Reshaping an antibody against a hexapeptide-repeat transferase

The antibody Fv covers a patch of helix, strand and loop on the transferase hexapeptide (six repeat-containing) protein of Flavobacterium urumqiense. The surface mixes nonpolar side chains with charges of both signs. All structures and binding outcomes here are computed, not measured.

Target sequence: MVLDRLLFIIYGVELMSFSVNVKHLSMTHPGGVLLGGNGIYSEGRVVIMSGVKFGGKSPSDPLYKEKHQIQRVFELGDNVVIGTSSVVLGPITICDNVTIAAMSLVNKSITEPGIYAGIPAKKLSDKITYEWL

Starting antibody: VH: EVQLQQSGADLVKPGASVKLSCTASGFEYDEYFMHWVKQRPEQGLEWIGRIDMEEGNTKYDPKFQGKATITTDTSSNTAYLQLSSLTSEDTAVYYCASAIVPLLGSMRYWGQGTSVTVSS VL: DIQMTQSPASLSASVGETVTITCRASGNIYNYLAWYQQKQGKSPQLLVYSGSILRDGVPSRFSGSGSGTQYSLKINSLQPEDFGSYYCQHSRLNSTTFGGGTKLEIK

Structure prediction before any mutation:
């Protein structure tokens, strides 16, 4: 898509627009973001900060193949914030009200609201925040 | 092939407790929930609760708080439902159902059901 | 918690007809809705998840649609094997609620 290439040139964002289906997507600092072609789906509000990268764990995994075919490798809830330079590896689901701190590796689904951080990401607190919306 | 095998039927007296089991086999996914669902005769489905089969944390419908306890044996892919202080209202078929977390938690696989009859 | 209101409670239709079952949620469930079929004496079986995605092996005459608080299951060209009970379910990860069910009888 010509528009996708213009986004890469101007903002340094790699986006396959046919594979991003997020109802309310915010990228406050979009530089270095890789959204990929695996399919990111959300019916809610998602904030993706600079340098965030989405990727697949294993192309031979039947779950990955099923999710890729329907373009939903990443299922994100409402009020999901992914902090600067974090890496998200799918297939995964992230539930509502999750904040991923900067420089985190999310390689498992997140099923409880709260703040997560680390490599791999672990729950730091039960706090729910709306401040990045 | 994924299969959920539930324990056999139970006839119990009021005031007693019962513990039902559900064992998953053929399951290649690490991230799944096991749900428990109640169905009284000629009635609809009632969600009791679920357990994260990897991490062991639980959630319950408020209606079943104090009535139901869901546990797991993490080494055997088995979930348990314990029902306490049984009354005639607990007479029902109880299903386990597994939900694969990356597929949005829908109940993709179901056990055959376990009949519990509470009779004085 | 989200409450699910399913209608109608029962429905009679002839083979070949198209029927629609509806489900209303008490709050926005963001397409985290599943549909199940339960035949008499059997376990429920998943038909549709994420509001509109058919499980593998489900005939294409079944379709799910809707958004927000209003969702529908449509069965085109009703077949004799389609009779039974149907349930919607809010399938969001942390908690879930079933609709009251719809008994579908074939005339």
């Amino acid at each position: 898509m010509v528009l996708d290439r213009l986004l890469f040139i101007i903002y340094g964002v790699e986006l396959m627009s046919f594979s991003v289906n997020v109802k309310h997507l915010s990228m406050t600092h979009p530089g270095g973001v890789l959204l990929g072609g695996n399919g990111i789906y959300s019916e809610g509000r998602v904030v993706i900060m600079s340098g965030v990268k989405f990727g697949g764990k294993s192309p031979s995994d039947p779950l990955y193949k099923e999710k890729h075919q329907i373009q939903r490798v990443f299922e994100l809830g409402d009020n999901v914030v992914i902090g600067t330079s974090s890496v998200v590896l799918g297939p995964i689901t992230i539930c509502d009200n999750v904040t991923i701190a900067a420089m985190s590796l999310v390689n498992k689904s997140i099923t409880e609201p709260g703040i997560y951080a680390g490599i791999p990401a672990k729950k730091l607190s039960d706090k729910i925040t709306y401040e990045w919306l | 092939e994924v299969q959920l095998q539930q324990s056999g039927a139970d006839l119990v007296k009021p005031g007693a407790s019962v513990k039902l089991s559900c064992t998953a086999s053929g399951f290649e996914y690490d991230e799944y929930f096991m749900h428990w669902v109640k169905q009284r005769p000629e009635q609809g489905l009632e969600w009791i609760g679920r357990i994260d089969m990897e991490e062991g944390n639980t959630k319950y419908d408020p209606k079943f708080q104090g009535k139901a306890t869901i546990t797991t044996d993490t080494s055997s892919n088995t979930a348990y439902l314990q029902l306490s202080s049984l009354t005639s209202e607990d007479t029902a078929v109880y299903y386990c159902a597994s939900a694969i977390v990356p597929l949005l938690g829908s109940m993709r696989y179901w056990g055959q059901g376990t009949s519990v009859t509470v009779s004085s | 918690d989200i409450q699910m209101t399913q209608s109608p409670a029962s429905l009679s239709a002839s083979v070949g007809e198209t029927v629609t079952i509806t489900c209303r949620a008490s709050g926005n469930i963001y397409n985290y809705l599943a549909w199940y079929q339960q035949k008499q004496g059997k376990s429920p079986q998943l038909l549709v998840y994420s509001g509109s995605i058919l499980r593998d092996g489900v005939p294409s005459r079944f379709s799910g649609s809707g958004s927000g608080t209003q969702y529908s299951l449509k069965i085109n060209s009703l077949q004799p094997e389609d009779f039974g009970s149907y349930y919607c379910q809010h399938s969001r990860l942390n908690s879930t609620t079933f609709g009251g069910g719809t008994k579908l009888e074939i005339k």

HC and LC mark the antibody's heavy and light chains, each numbered sequentially. Every design is built on the parent, the best sequence so far, and compared with it.

The first design combines HC L104P with LC Y30H/L93I. HC L104 lies against target E75, LC Y30 against target E43, and LC L93 against target T93 and T111. The complex is predicted to bind far less tightly than the parent's. No reliable pose emerges, so no single swap can be blamed, and the starting antibody remains the parent.

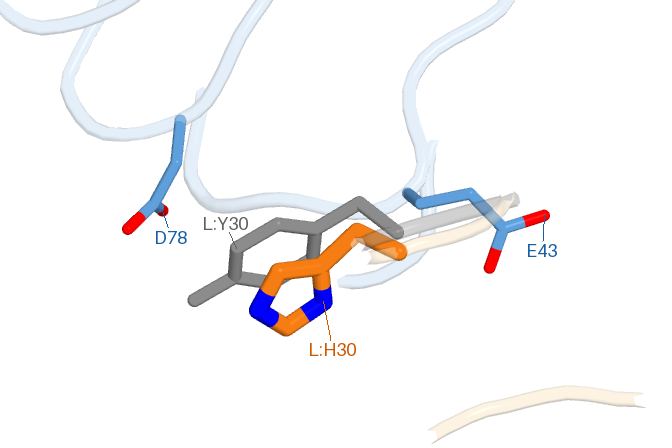
LC Y30H near target E43 and D78, with the variant laid onto the parent's pose, the old side chain gray, the new one orange and target residues blue. Here and below, any dashes link polar atoms that lie close in one sampled model; the text goes by what most predictions agree on, which may be fewer bonds.

Next comes HC V101I with LC N31D/S91G. The backbone of HC V101, in CDR-H3, hydrogen bonds to target T93. LC N31 hydrogen bonds to target Y41 and E43, while LC S91 has no lasting contact. Grafting these onto the parent improves its predicted grip, and all three are kept. HC I101 packs against target T111, LC D31 forms a salt bridge with target R72, and LC G91 stays clear. The added packing and charge pairing may outweigh several lost hydrogen bonds.

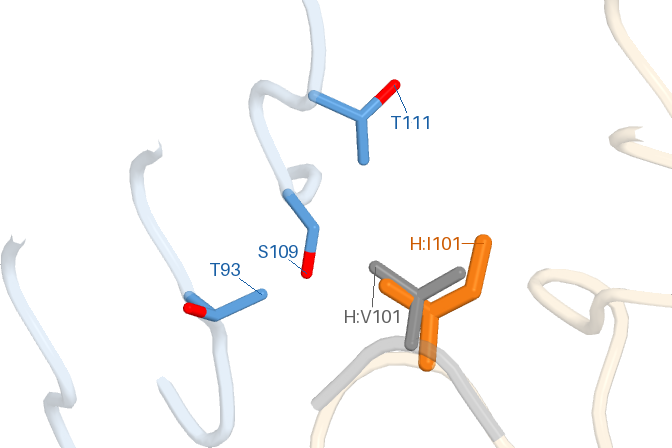
HC V101I beside target T93, S109 and T111.

HC E31S/I101N/L104Q alters three contacts: HC E31 with target K108 and S109, HC I101 with target T111, and HC L104 with target E75 and T93. With these in place, the target is predicted to be engaged far worse, and they are dropped. There is no dependable pose to inspect, though making two nonpolar CDR-H3 residues polar could cost packing.

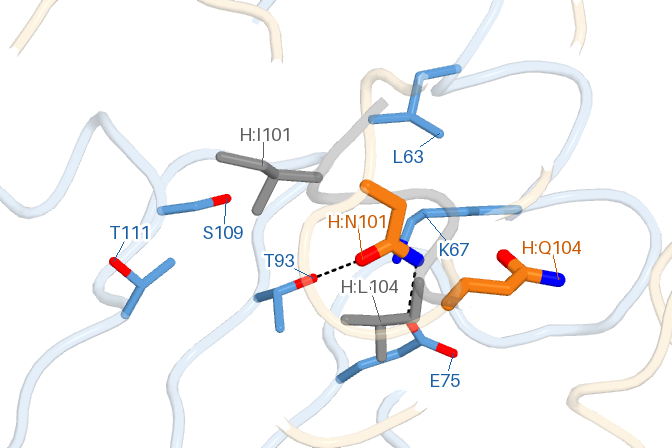
HC I101N/L104Q with target L63, K67, E75, T93, S109 and T111.

Another design joins HC Y29I/R108K to LC Y32R. HC Y29 rests on target L63, HC R108 pairs with target E66, and LC Y32 touches target Y41 and hydrogen bonds to E75. Versus the parent, it is predicted to bind far worse and is set aside. LC R32 bridges to target E43 and E75, but both shorter HC side chains lose contact. New salt bridges apparently cannot cover those losses.

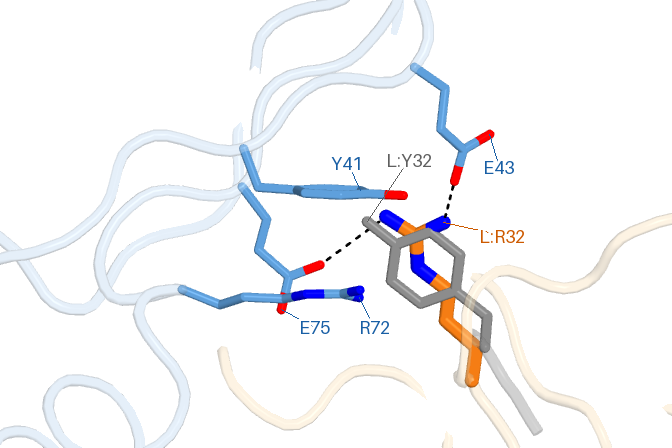
LC Y32R among target Y41, E43, R72 and E75.

HC L104R with LC Y30L replaces a leucine lying on target E75 and T93 and a tyrosine lying on target E43. This variant's predicted binding is weaker than the parent's, so the parent stays. LC L30 still meets target E43. HC R104 pairs with target E75 but also approaches R72, which loses its salt bridge to LC D31. A positive charge so near that arginine may cost more than it earns.

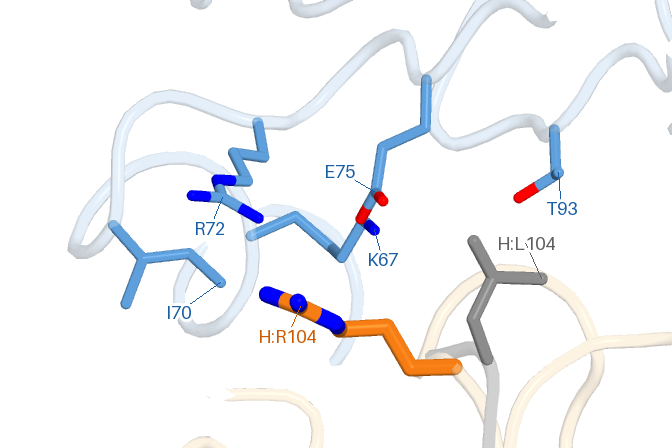
HC L104R with target K67, I70, R72, E75 and T93.

HC I100P/P102V moves a proline within CDR-H3. HC I100 touches target L63, while HC P102 sits against target L63, P91 and I92, its backbone hydrogen bonded to K67. Relative to the parent, the pair strengthens the predicted association and is carried forward. The new residues keep the same partners, so the contacts offer little explanation. Valine may fit this nonpolar patch better, or the loop may settle differently.

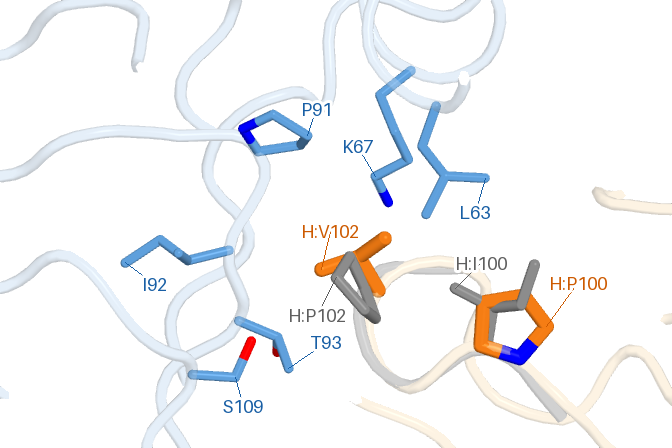
HC I100P/P102V with target L63, K67, P91, I92, T93 and S109.

HC I101Y/V102L with LC S50D enlarges the residues facing target T111 and the L63 patch, and puts a charge where serine grazes target I70. The complex is predicted to bind far less tightly and is discarded. No trustworthy pose results. Crowding at CDR-H3 is plausible, as is an acid sitting poorly beside isoleucine.

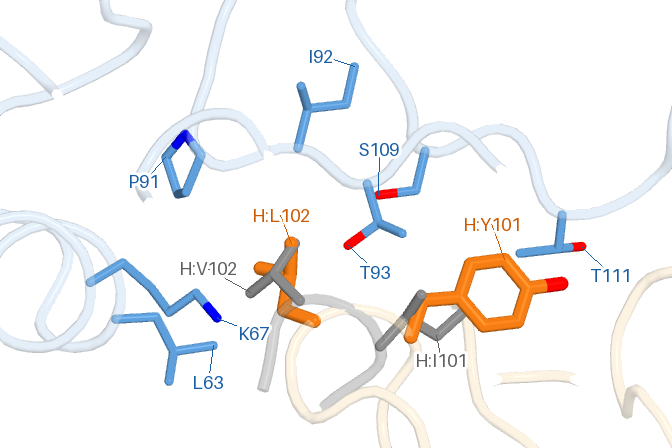
HC I101Y/V102L with target L63, K67, P91, I92, T93, S109 and T111.

HC N57Y comes with LC Y30H/Y32D. HC N57 hydrogen bonds to target E112. In CDR-L1, LC Y30 touches target E43 and bonds through its backbone to R72, while LC Y32 hydrogen bonds to target E75. Grafting these on tightens the predicted grip, making this the new parent. HC Y57 lies against target E112, LC H30 adds a hydrogen bond to target E43, and LC D32 pairs with target R72 despite the nearby E75. Any of these could contribute. LC Y30H evidently can be accommodated, although it was part of the first design.

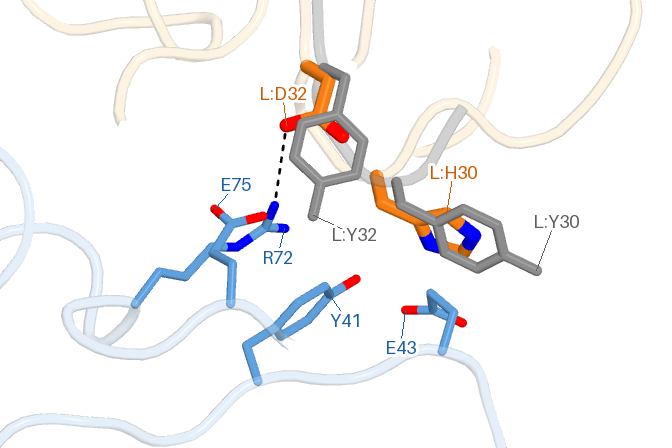
LC Y30H/Y32D with target Y41, E43, R72 and E75.

HC E28D shortens a CDR-H1 acid that has no regular partner. With it in place, the target is predicted to be engaged about as well, and the parent is retained. The aspartate also makes no contact, which probably explains the indifference.

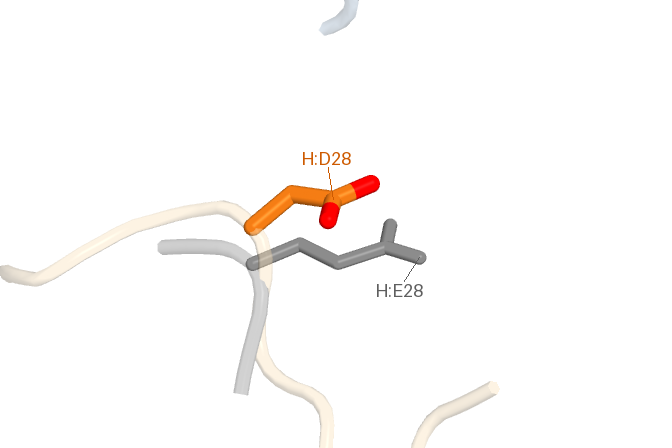
HC E28D, with no target residue close enough to draw.

HC E54I with LC R92Y removes two charges. HC E54 pairs with target K108, and LC R92 pairs with target E75 while lying near R72. Versus the parent, predicted binding is far worse, and neither swap is kept. Both replacements lose touch with the target, and HC K59 loses its bridge to target E112. These charge pairs probably help anchor the antibody.

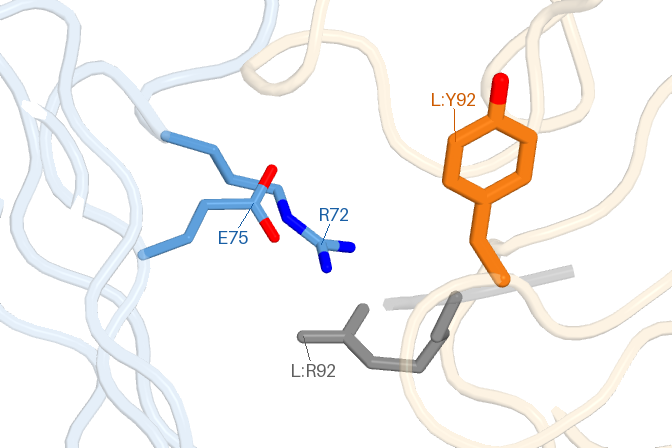
LC R92Y near target R72 and E75.

HC P100I restores the original isoleucine where proline touches target L63. Predicted binding is about on par with the parent's, so proline stays. Isoleucine touches the same leucine. This suggests that HC P102V supplied the earlier gain, though the surrounding sequence has since changed.

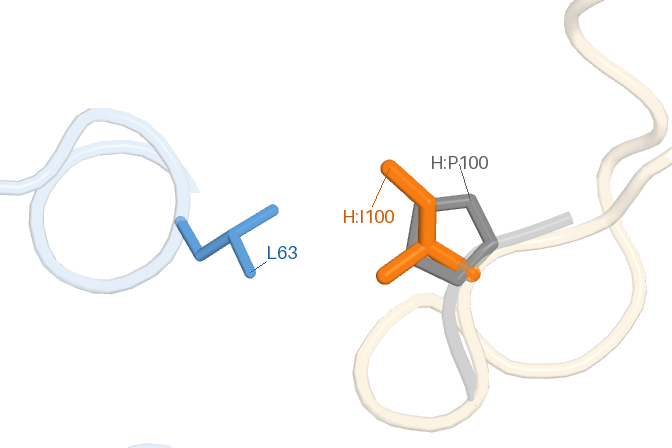
HC P100I beside target L63.

HC L103P is combined with LC I53T/L93I. HC L103 covers target L63 and K67, LC I53 covers target Q69 and I70, and LC L93 covers target T93 and C95. Relative to the parent, the set greatly weakens the predicted association and is dropped. LC I93 adds target T111, but LC T53 loses contact and HC P103 shifts toward target R72 through E75. HC V102 loses its hold on target K67 and I92, and LC D32 its bridge to R72. The new contacts seem to come at the expense of better ones.

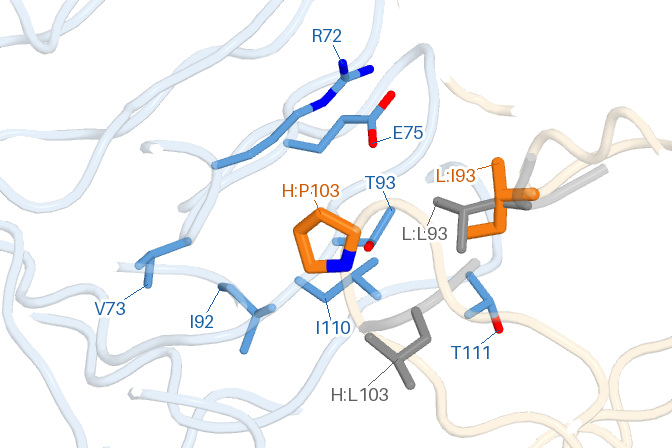
HC L103P and LC L93I with target R72, V73, E75, I92, T93, I110 and T111, the parent laid onto the new pose.

HC L104P now appears alone, at a leucine that only brushes target E75 and T93. The complex is predicted to bind more tightly and becomes the parent. Proline makes no lasting contact, but HC V102 gains packing on target K67, and HC L103 trades target L63 for E66. Proline may help by shaping the loop. Its poor showing in the first design presumably reflects the accompanying swaps or the different parent.

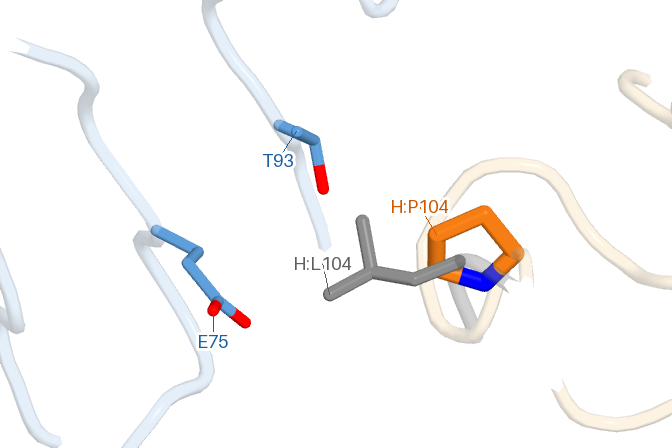
HC L104P near target E75 and T93.

HC Y29P/D52A with LC L93D changes a tyrosine on target L63, an aspartate skimming target T111, and a leucine on target T93 and C95. Grafting these on greatly loosens the predicted grip, so the parent stands. Neither new HC residue holds the target, LC D93 scarcely reaches target C95, and HC K59 parts from target E112. Lost packing is a likely cause.

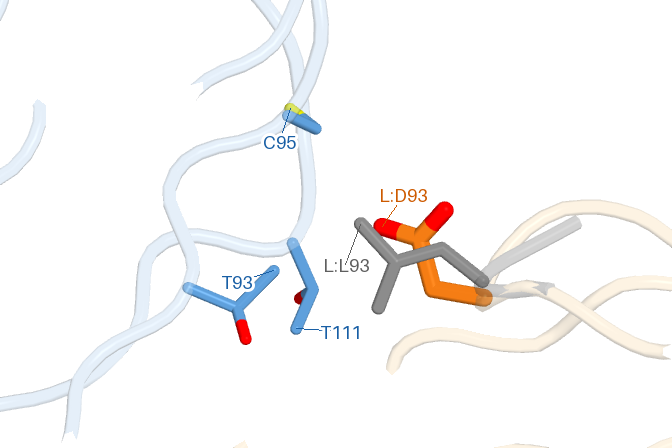
LC L93D with target T93, C95 and T111.

HC E54D/R108K with LC L93Y shortens the partners of target K108 and E66 and enlarges the residue on target T93 and C95. With these in place, predicted engagement is worse, and they are left out. Both HC salt bridges survive, and LC Y93 adds target T111 and a hydrogen bond to the D96 backbone. However, LC Y49 loses its hydrogen bond to target E66, and LC R92 switches from target E43 to E75. The contacts give no clear cause.

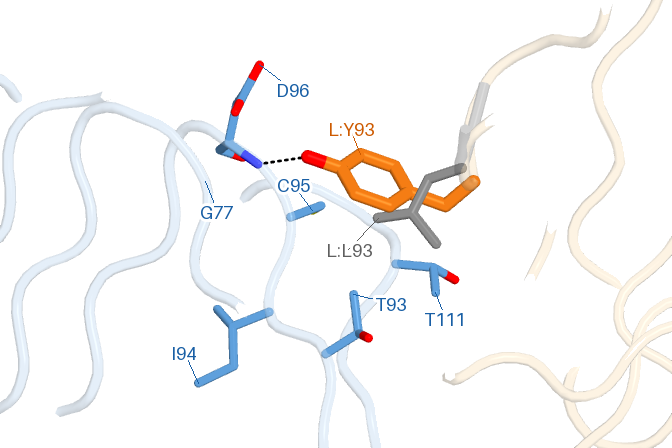
LC L93Y with target G77, T93, I94, C95, D96 and T111.

HC F33W/D52L with LC D32P alters two residues facing target T111, the first packed against it and the second just reaching it, along with the acid paired to target R72. Versus the parent, this design is predicted to bind far worse and is not kept. No credible pose forms. Crowding near target T111 or the missing acid could be responsible.

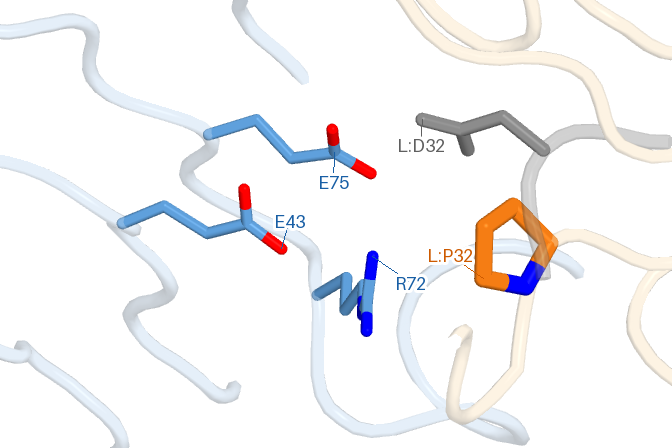
LC D32P near target E43, R72 and E75.

The best design overall carries HC N57Y/I100P/V101I/P102V/L104P and LC Y30H/N31D/Y32D/S91G. It is predicted to bind far better than the starting antibody, with a confidently modelled interface.

Final antibody: VH: EVQLQQSGADLVKPGASVKLSCTASGFEYDEYFMHWVKQRPEQGLEWIGRIDMEEGYTKYDPKFQGKATITTDTSSNTAYLQLSSLTSEDTAVYYCASAPIVLPGSMRYWGQGTSVTVSS VL: DIQMTQSPASLSASVGETVTITCRASGNIHDDLAWYQQKQGKSPQLLVYSGSILRDGVPSRFSGSGSGTQYSLKINSLQPEDFGSYYCQHGRLNSTTFGGGTKLEIK

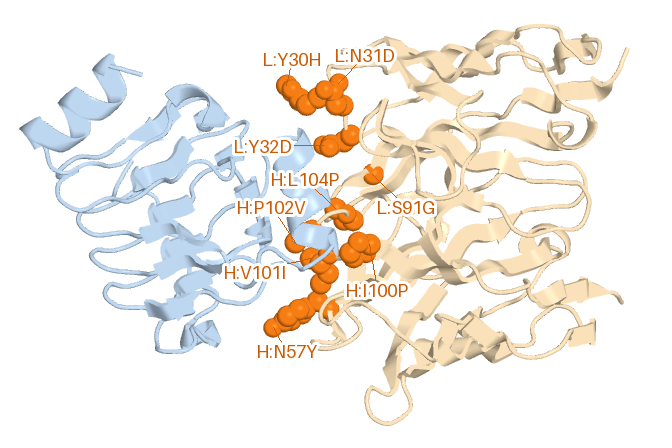
The whole final complex, with the target pale blue, the antibody pale orange and side chains that differ from the start as orange spheres.

The predictions favor a compact, nonpolar CDR-H3: isoleucine at HC 101 against target T111, valine at HC 102 against target L63, P91 and I92, and leucine at HC 103 against target E66 and K67. Proline suits HC 104, while HC 100 accepts proline or isoleucine. The best design also packs HC Y29 on target L63, HC F33 on T111, HC Y57 on E112, LC H30 on E43, LC I53 on I70, and LC L93 on T93 and C95.

Around this packing, the predictions favor matched charges: HC E54 with target K108, HC K59 with E112, HC R108 with E66, LC R92 with E43 or E75, and a CDR-L1 aspartate with R72. They lean against bulkier or polar residues at HC 101, added positive charge near target R72, and removing or shortening the paired side chains. Most of these cautions come from combined swaps, so they apply less surely to any one position.